# A minibinder against TnpV

The binder covers a largely hydrophobic surface of TnpV, a protein from Clostridia, where a short helix near the N-terminus lies beside strands and a loop. The starting design is a 92-residue minibinder with four helices.

Target: MGRKKEELSIFEQMGGTYTEKDGILYPNICIGEEETEAMQNTFSGKYGDLWKKYLKENQLERYYHLVHLGQLRQKAAEINEEANELLERIMQKYLQKHKPENPDSTMEMWQLREQAKAMAEEVVLQDVVYCYH

Starting binder: SNLSPEEREELKELRKAVITEMIKLAAALLNNDLEETEVIISHLLDLAGKSPRLKPFAKYVKEFREAFRNGDIEKAKDAFEKMQESRKAAFN

Backbone model:
């Protein structure tokens, strides 16, 4: 719902419009979305890139809002860091509880780490990556 | 083009920085944040000084600043539109 004319912001008085989401006002500004989106879709880590794809497919308004603000890449990098931190914590807990029968076996250790990663990644994707941010 | 790969990358980064500050400017104006508006105008002028391609842009940023300080909404609107036009032209 827009403001009264007497209470218009400077941007609105200049003929600008905005989009309101969750009580926050976002200016509508024409930035050439293809150019800005291309600049912001550089690699942001495995989980950051998965999150950007998830956001574009499931939360399209939020996706383009971040593109318009120039914040998509930074946010994706933050999500990637958070995801990797959670992954390591879950993997560490799994490996504390599941020990190799032969602690000198490099093959057993690889297998355990792959099992830990598979378990941890499922949680990370559900709890961090495939979520609104 | 006669630009080296390094010069092209520098122009891409400059374009991105200008666009980011333009978004921040619009947001500051939407929130009537007068102090932040002045800070962003200063940042835009600093960025514009990094390339002769941005000389027309710098001119319109200065016109916007004067209109903004004088409360001249119509001149501010005109200058803002010319800032958008000139920044696009500088990188095409």
């Amino acid at each position: 719902m827009g403001r009264k004319k007497e209470e218009l912001s400077i941007f609105e008085q200049m003929g600008g419009t905005y989009t309101e989401k969750d009580g926050i006002l976002y200016p509508n500004i024409c930035i050439g979305e293809e150019e800005t989106e291309a600049m912001q879709n550089t690699f942001s880590g495995k989980y950051g890139d998965l999150w950007k794809k998830y956001l574009k497919e499931n939360q399209l308004e939020r996706y383009y809002h971040l593109v318009h603000l120039g914040q998509l890449r930074q946010k994706a990098a933050e999500i990637n860091e958070e995801a990797n931190e959670l992954l390591e914590r879950i993997m560490q807990k799994y490996l504390q509880k599941h020990k190799p029968e032969n602690p000198d076996s490099t093959m057993e250790m690889w297998q355990l780490r792959e099992q830990a990663k598979a378990m941890a990644e499922e949680v990370v994707l559900q709890d961090v990556v495939y979520c609104y941010h | 083009s006669n630009l080296s790969p390094e010069e092209r990358e520098e122009l891409k980064e400059l374009r991105k920085a200008v666009i980011t500050e333009m978004i921040k400017l619009a947001a500051a104006l939407l929130n009537n944040d007068l102090e932040e508006t002045e800070v962003i105008i200063s940042h835009l002028l600093d960025l514009a000084g990094k390339s002769p391609r941005l000389k027309p842009f710098a001119k319109y940023v200065k016109e916007f600043r004067e209109a903004f300080r004088n409360g001249d909404i119509e001149k501010a609107k005109d200058a803002f539109e010319k800032m958008q036009e000139s920044r696009k032209a500088a990188f095409n």

All structures and outcomes here are computed, and none has been confirmed by experiment. Each design makes one or two swaps in the parent, the best binder so far.

## Where helices 1 and 4 meet the target

Problem: Does swapping Arg87 to Glu damage binding?

Solution: It does; predicted binding suffers. Arg87, in helix 4, only grazes the target's Cys30 and Ile31, and the variant cannot be placed reliably. Charge reversal may matter, but such faint contacts do not explain the loss.

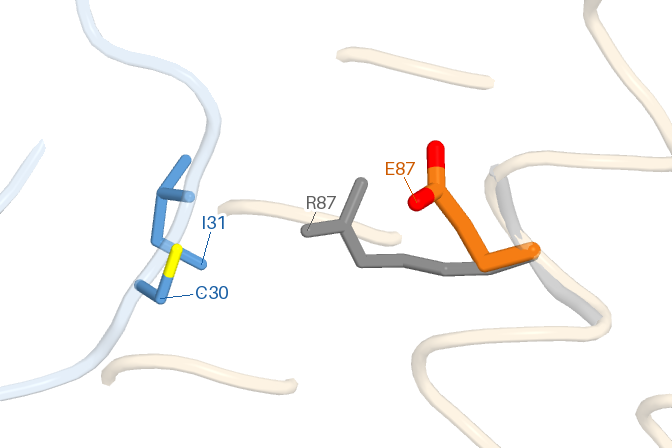
Arg87 to Glu near the target's Cys30 and Ile31, with the old side chain gray, the new one orange and target residues blue. Here and below, any dashes link polar atoms that lie close in one sampled model; only those that persist from model to model count as bonds in the text.

Problem: How does Leu29 to Tyr compare with the parent?

Solution: It is predicted to fall far short. Leu29, in helix 1, packs against the target's Ile10, Phe11 and Met14 and makes backbone hydrogen bonds to the first two. No dependable complex emerges with tyrosine, whose ring may fit this site poorly.

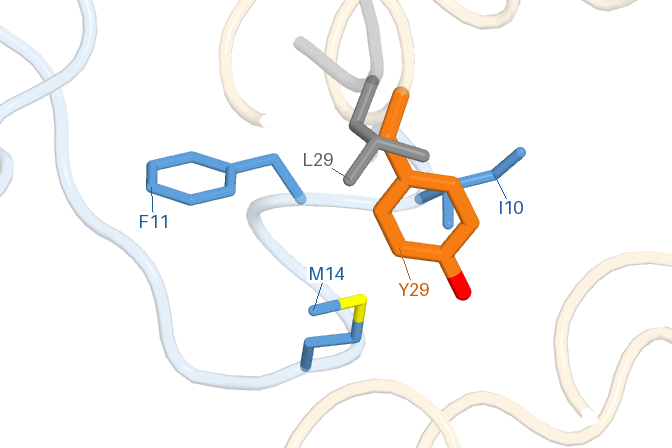
Leu29 to Tyr beside the target's Ile10, Phe11 and Met14.

Problem: Is the Leu29 to Val variant going to bind worse?

Solution: Yes, much worse in the model, with no trustworthy placement. Valine is hydrophobic but shorter, and branches next to the backbone. Since larger and smaller residues both lose, the site probably selects for leucine's shape.

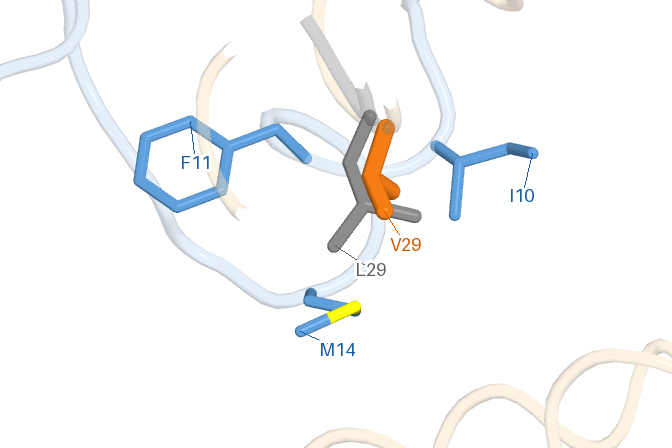
Leu29 to Val against the target's Ile10, Phe11 and Met14.

Problem: Would dropping Ala26 to Phe mean missing a better binder?

Solution: No; predicted binding declines. Ala26, in helix 1, rests against the target's Phe11 and Pro27. The variant's position is uncertain, but a ring plausibly disturbs a close fit made by a single methyl group.

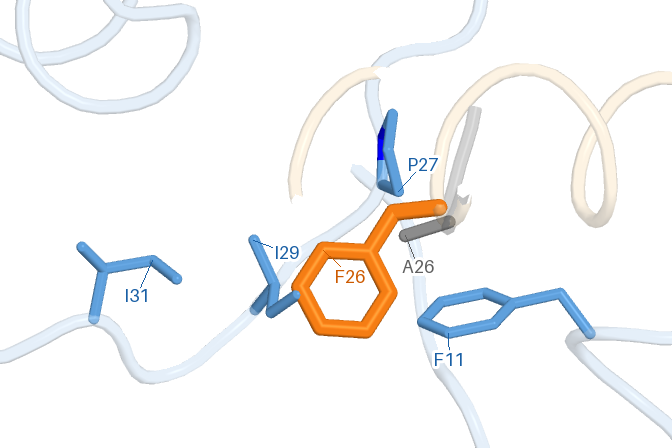
Ala26 to Phe among the target's Phe11, Pro27, Ile29 and Ile31.

Problem: With Leu30 to Gln, would the complex be more or less stable?

Solution: Far less stable, by prediction. Leu30, in helix 1, nestles among the target's Phe11, Glu12, Tyr18, Leu25, Tyr26 and Pro27. Glutamine yields no convincing complex, probably because a polar amide is costly to bury in this mostly nonpolar pocket.

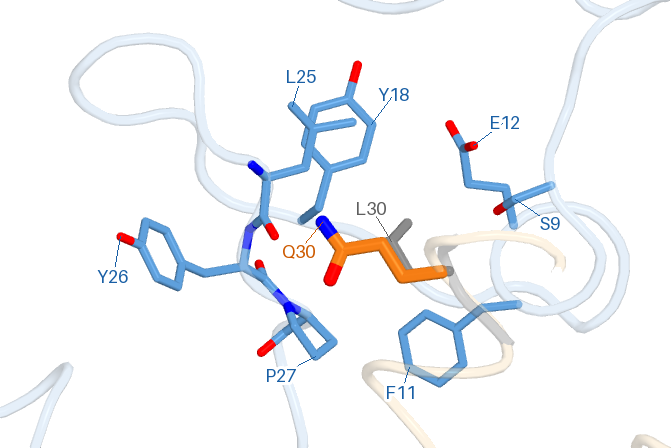
Leu30 to Gln near the target's Phe11, Tyr18, Leu25 and Pro27.

Problem: Do Leu29 to Asp and Leu30 to Val together damage binding?

Solution: They do; modelled binding suffers badly, leaving no reliable arrangement. One swap brings charge to the target's Ile10, Phe11 and Met14, and the other shortens the reach toward its strands. Either could be responsible.

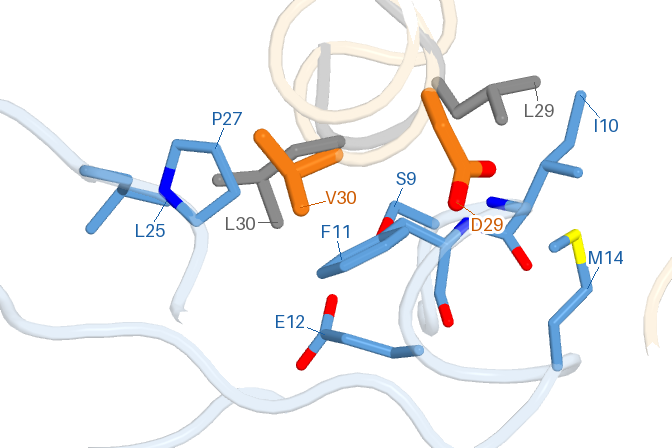
Leu29 to Asp and Leu30 to Val by the target's Ile10, Phe11, Met14 and Pro27.

Problem: How does Ala26 to Asp compare with the parent?

Solution: It is expected to do far worse, and its placement is unresolved. A carboxylate pressed against the target's Phe11 and Pro27 would presumably shed water without gaining a charged partner.

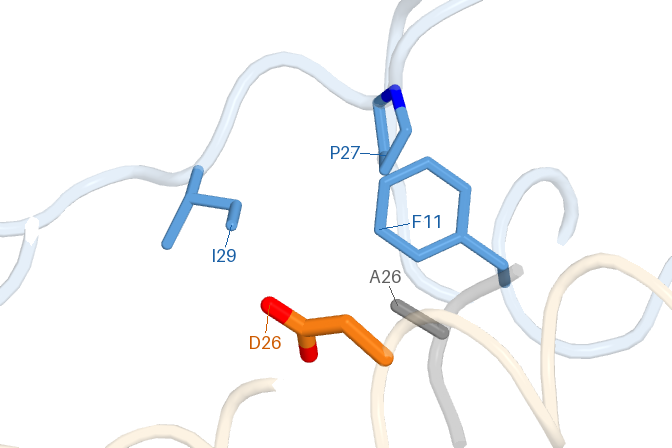
Ala26 to Asp beside the target's Phe11, Pro27 and Ile29.

Problem: Is the Leu30 to Lys variant going to bind worse?

Solution: Yes, it is predicted to be worse, though less so than glutamine, and again has no secure placement. Lysine's hydrocarbon stem might partly replace leucine against the target's strands, but its charge seems ill suited there.

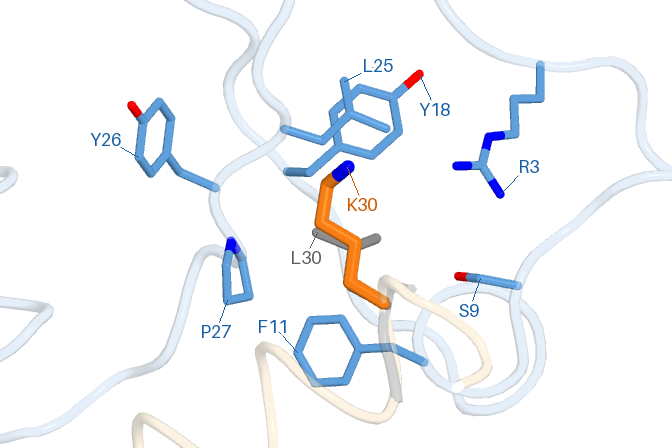
Leu30 to Lys near the target's Phe11, Tyr18, Leu25 and Tyr26.

Problem: Would dropping the pair Arg15 to Glu and Phe80 to Pro mean missing a better binder?

Solution: No; computed binding falls sharply, with no credible complex. Arg15, in helix 1, forms a salt bridge with the target's Glu35, which glutamate would repel. Phe80 covers the target's Phe11 and Met14, and proline would remove that ring and could kink helix 4. Their effects cannot be separated.

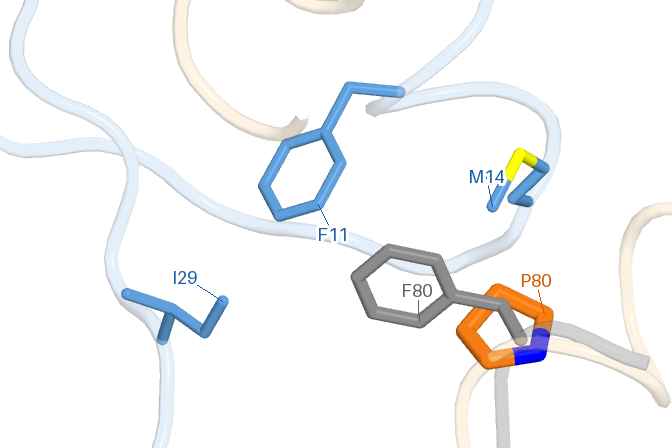
Phe80 to Pro opposite the target's Phe11, Met14 and Ile29.

## Around the turn between helices 1 and 2

Problem: With Leu34 to Tyr, would the complex be more or less stable?

Solution: More stable, the model predicts. Leu34, in helix 2, hardly reaches the target's Ile10, whereas tyrosine packs against it. The binder's Thr20, Ala27 and Glu35 also gain contacts with the target's Thr42, Phe43 and His68, respectively, so the larger ring may help seat the whole binder. This design becomes the parent.

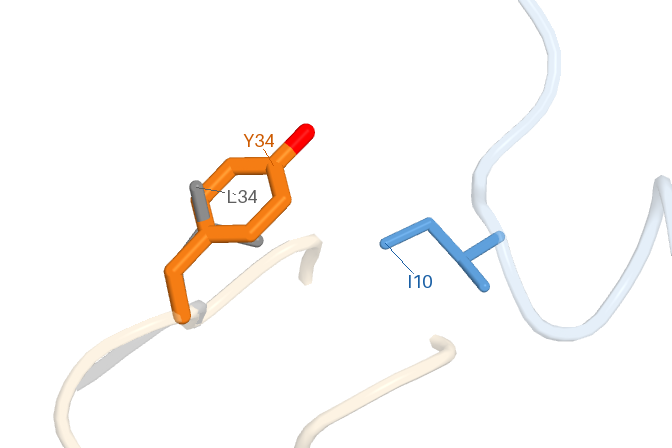
Leu34 to Tyr next to the target's Ile10.

Problem: Do Leu29 to Phe and Arg87 to Ser together damage binding?

Solution: They do; predicted binding drops steeply, and the binder's position is uncertain. A ring may misfit against the target's Ile10, Phe11 and Met14, as inferred for tyrosine, though losing the peripheral arginine could contribute.

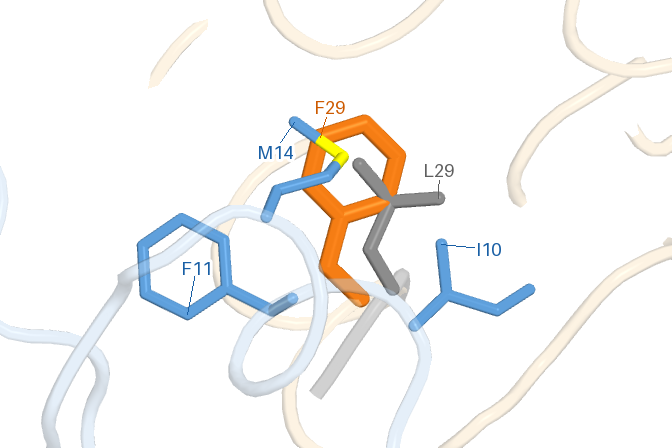
Leu29 to Phe facing the target's Ile10, Phe11 and Met14.

Problem: How does Asn32 to Val compare with the parent?

Solution: It is predicted to underperform. Both residues, in the binder's loop, touch the target's Ser9, but only asparagine hydrogen-bonds to the backbone of its Ile10. The binder's Leu29 also loses its backbone bonds to the target, and new bonds from Asn31 and Tyr34 apparently do not compensate.

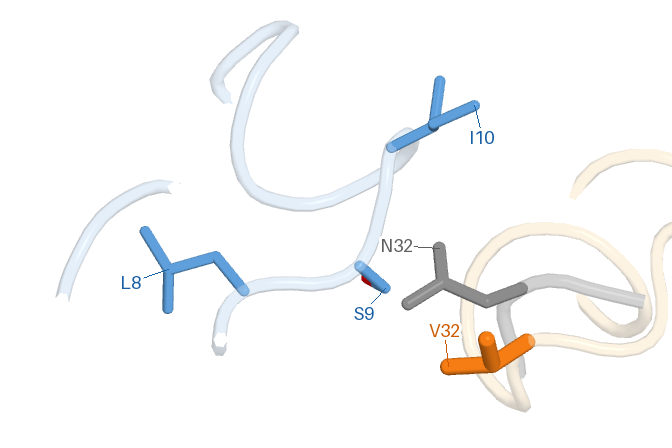
Asn32 to Val beside the target's Leu8, Ser9 and Ile10.

Problem: Is a variant with Leu30 to Tyr and Tyr34 to Leu going to bind worse?

Solution: Yes, far worse in the prediction, with no dependable placement. Restoring Leu34 undoes the earlier gain at the target's Ile10, and tyrosine may crowd the pocket that holds Leu30. Their shares are unknown.

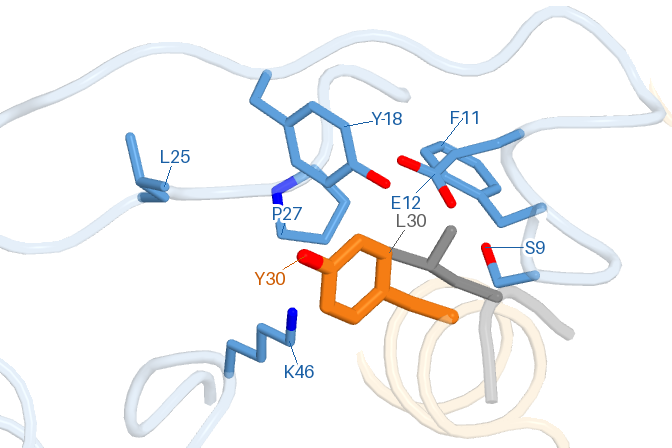
Leu30 to Tyr among the target's Phe11, Tyr18, Leu25 and Pro27.

## Along helices 1 and 2

Problem: Would dropping the pair Lys24 to Met and Asn31 to Asp mean missing a better binder?

Solution: Yes; predicted binding improves. Both swaps lie in helix 1. Lys24 only brushes the target's Thr42, while uncharged methionine packs against it and Arg73. Asn31 scarcely meets the target's Lys56, while aspartate forms a salt bridge with it. Other contacts shift too, and neither swap can take sole credit. Both enter the parent.

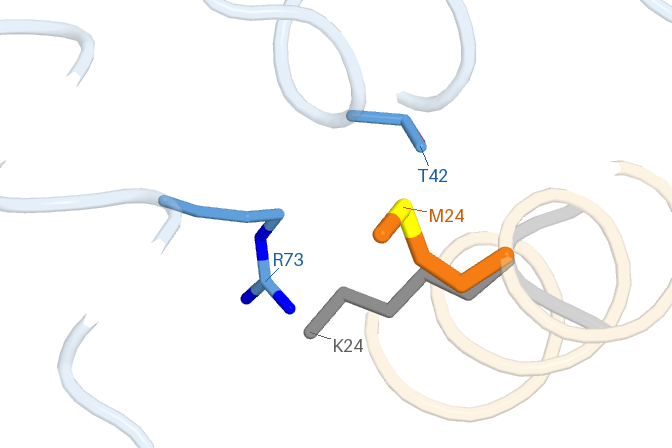
Lys24 to Met by the target's Thr42 and Arg73.

Problem: With Glu35 to Ile, would the complex be more or less stable?

Solution: More stable, as modelled. The binder's Glu35, in helix 2, touches the target's Tyr64 and hydrogen-bonds to its His68. Isoleucine keeps only the Tyr64 contact, while the binder's Ile19 and Ile23 regain packing on the target's Ile31, lost in the previous design. An uncharged side chain may suit the ring better. This becomes the parent.

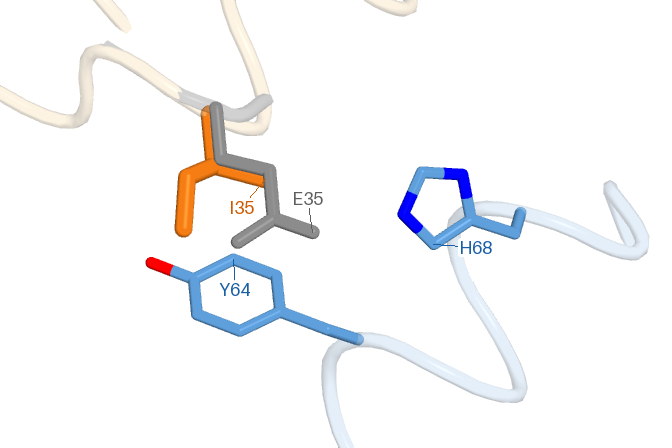
Glu35 to Ile near the target's Tyr64 and His68.

Problem: Does Glu36 to Met damage binding?

Solution: It doesn't; predicted binding holds steady. In helix 2, methionine keeps glutamate's packing on the target's Tyr63 and Val67 but loses its hydrogen bond to Tyr63. Better nonpolar contact may offset that loss. The parent keeps Glu36.

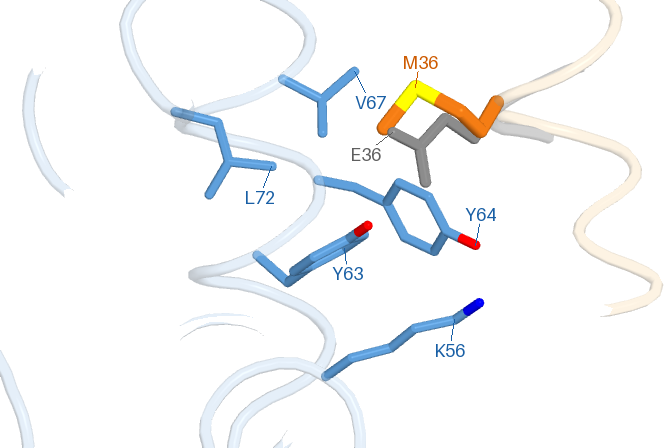
Glu36 to Met against the target's Tyr63 and Val67.

Problem: How does Asp33 to Phe compare with the parent?

Solution: It is expected to perform far worse. Asp33, in the binder's loop, makes a salt bridge with the target's Lys56 and a hydrogen bond to its Tyr64. Phenylalanine packs against both and Tyr63, but that seems a poor substitute for the polar bonds.

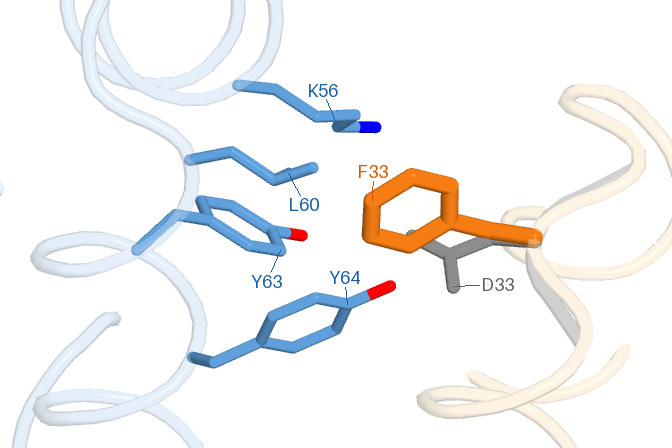
Asp33 to Phe among the target's Lys56, Tyr63 and Tyr64.

Problem: Is the Ala26 to Val variant going to bind worse?

Solution: Yes, much worse by prediction. Valine retains the target's Phe11 and Pro27 and adds its Ile29, but the binder's Thr20, Met24 and Ala27 each lose a contact as others form. Extra bulk probably shifts helix 1, although size alone cannot explain why phenylalanine costs less.

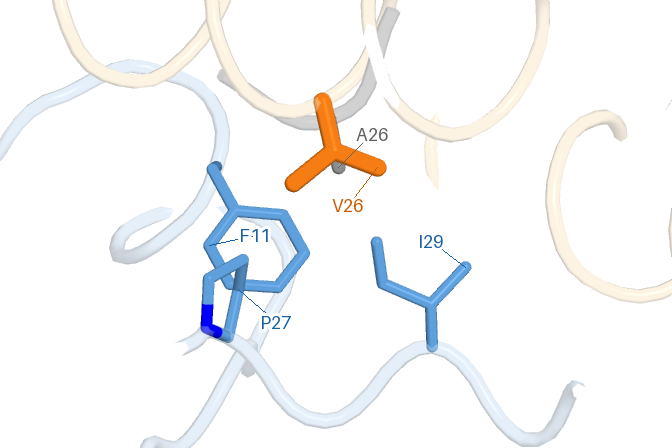
Ala26 to Val beside the target's Phe11, Pro27 and Ile29.

Problem: Would dropping Ile35 to Thr mean missing a better binder?

Solution: No; it is predicted to bind about equally. Both branched, uncharged side chains pack on the target's Tyr64, suggesting that strong hydrophobicity is unnecessary here. The parent keeps Ile35.

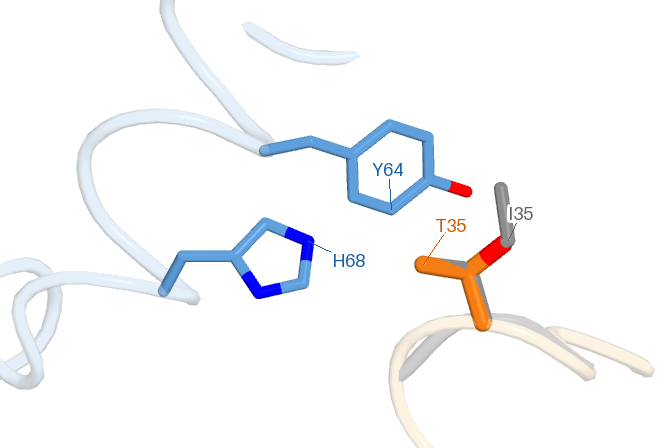
Ile35 to Thr near the target's Tyr64 and His68.

## The whole interface

The best design carries Lys24 to Met, Asn31 to Asp, Leu34 to Tyr and Glu35 to Ile. It is predicted to bind far better than the start, with a confidently modelled interface.

Final binder: SNLSPEEREELKELRKAVITEMIMLAAALLDNDYIETEVIISHLLDLAGKSPRLKPFAKYVKEFREAFRNGDIEKAKDAFEKMQESRKAAFN

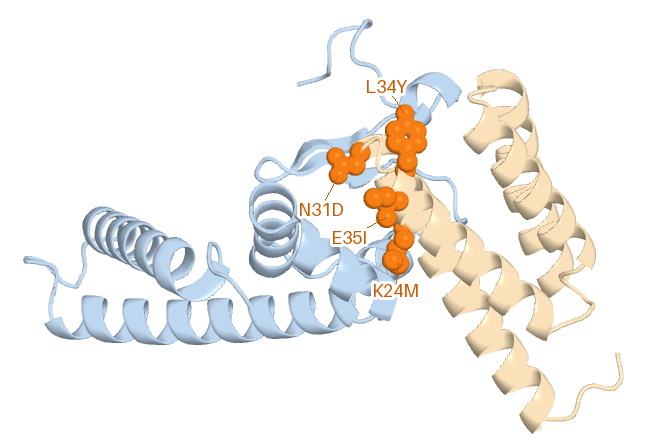
The final complex, with the target pale blue, the binder pale orange and the changed side chains as orange spheres.

The predictions favor a closely fitted hydrophobic core on the binder: small Ala26 against the target's Phe11 and Pro27, Leu29 against its Ile10, Phe11 and Met14, and Leu30 against its strands. Phe80 adds packing, though it is never swapped alone.

Around that core, they favor the binder's Asn32 for bonding to the target's backbone, Asp33 for pairing with the target's Lys56, Tyr34 against the target's Ile10, and an uncharged, branched residue at 35. Met24 and Asp31 help as a pair, and position 36 accepts glutamate or methionine.

They disfavor enlarging Ala26, reshaping either core leucine, putting polar groups in the core, reversing Arg87's charge, and trading the loop's polar bonds for hydrophobic packing.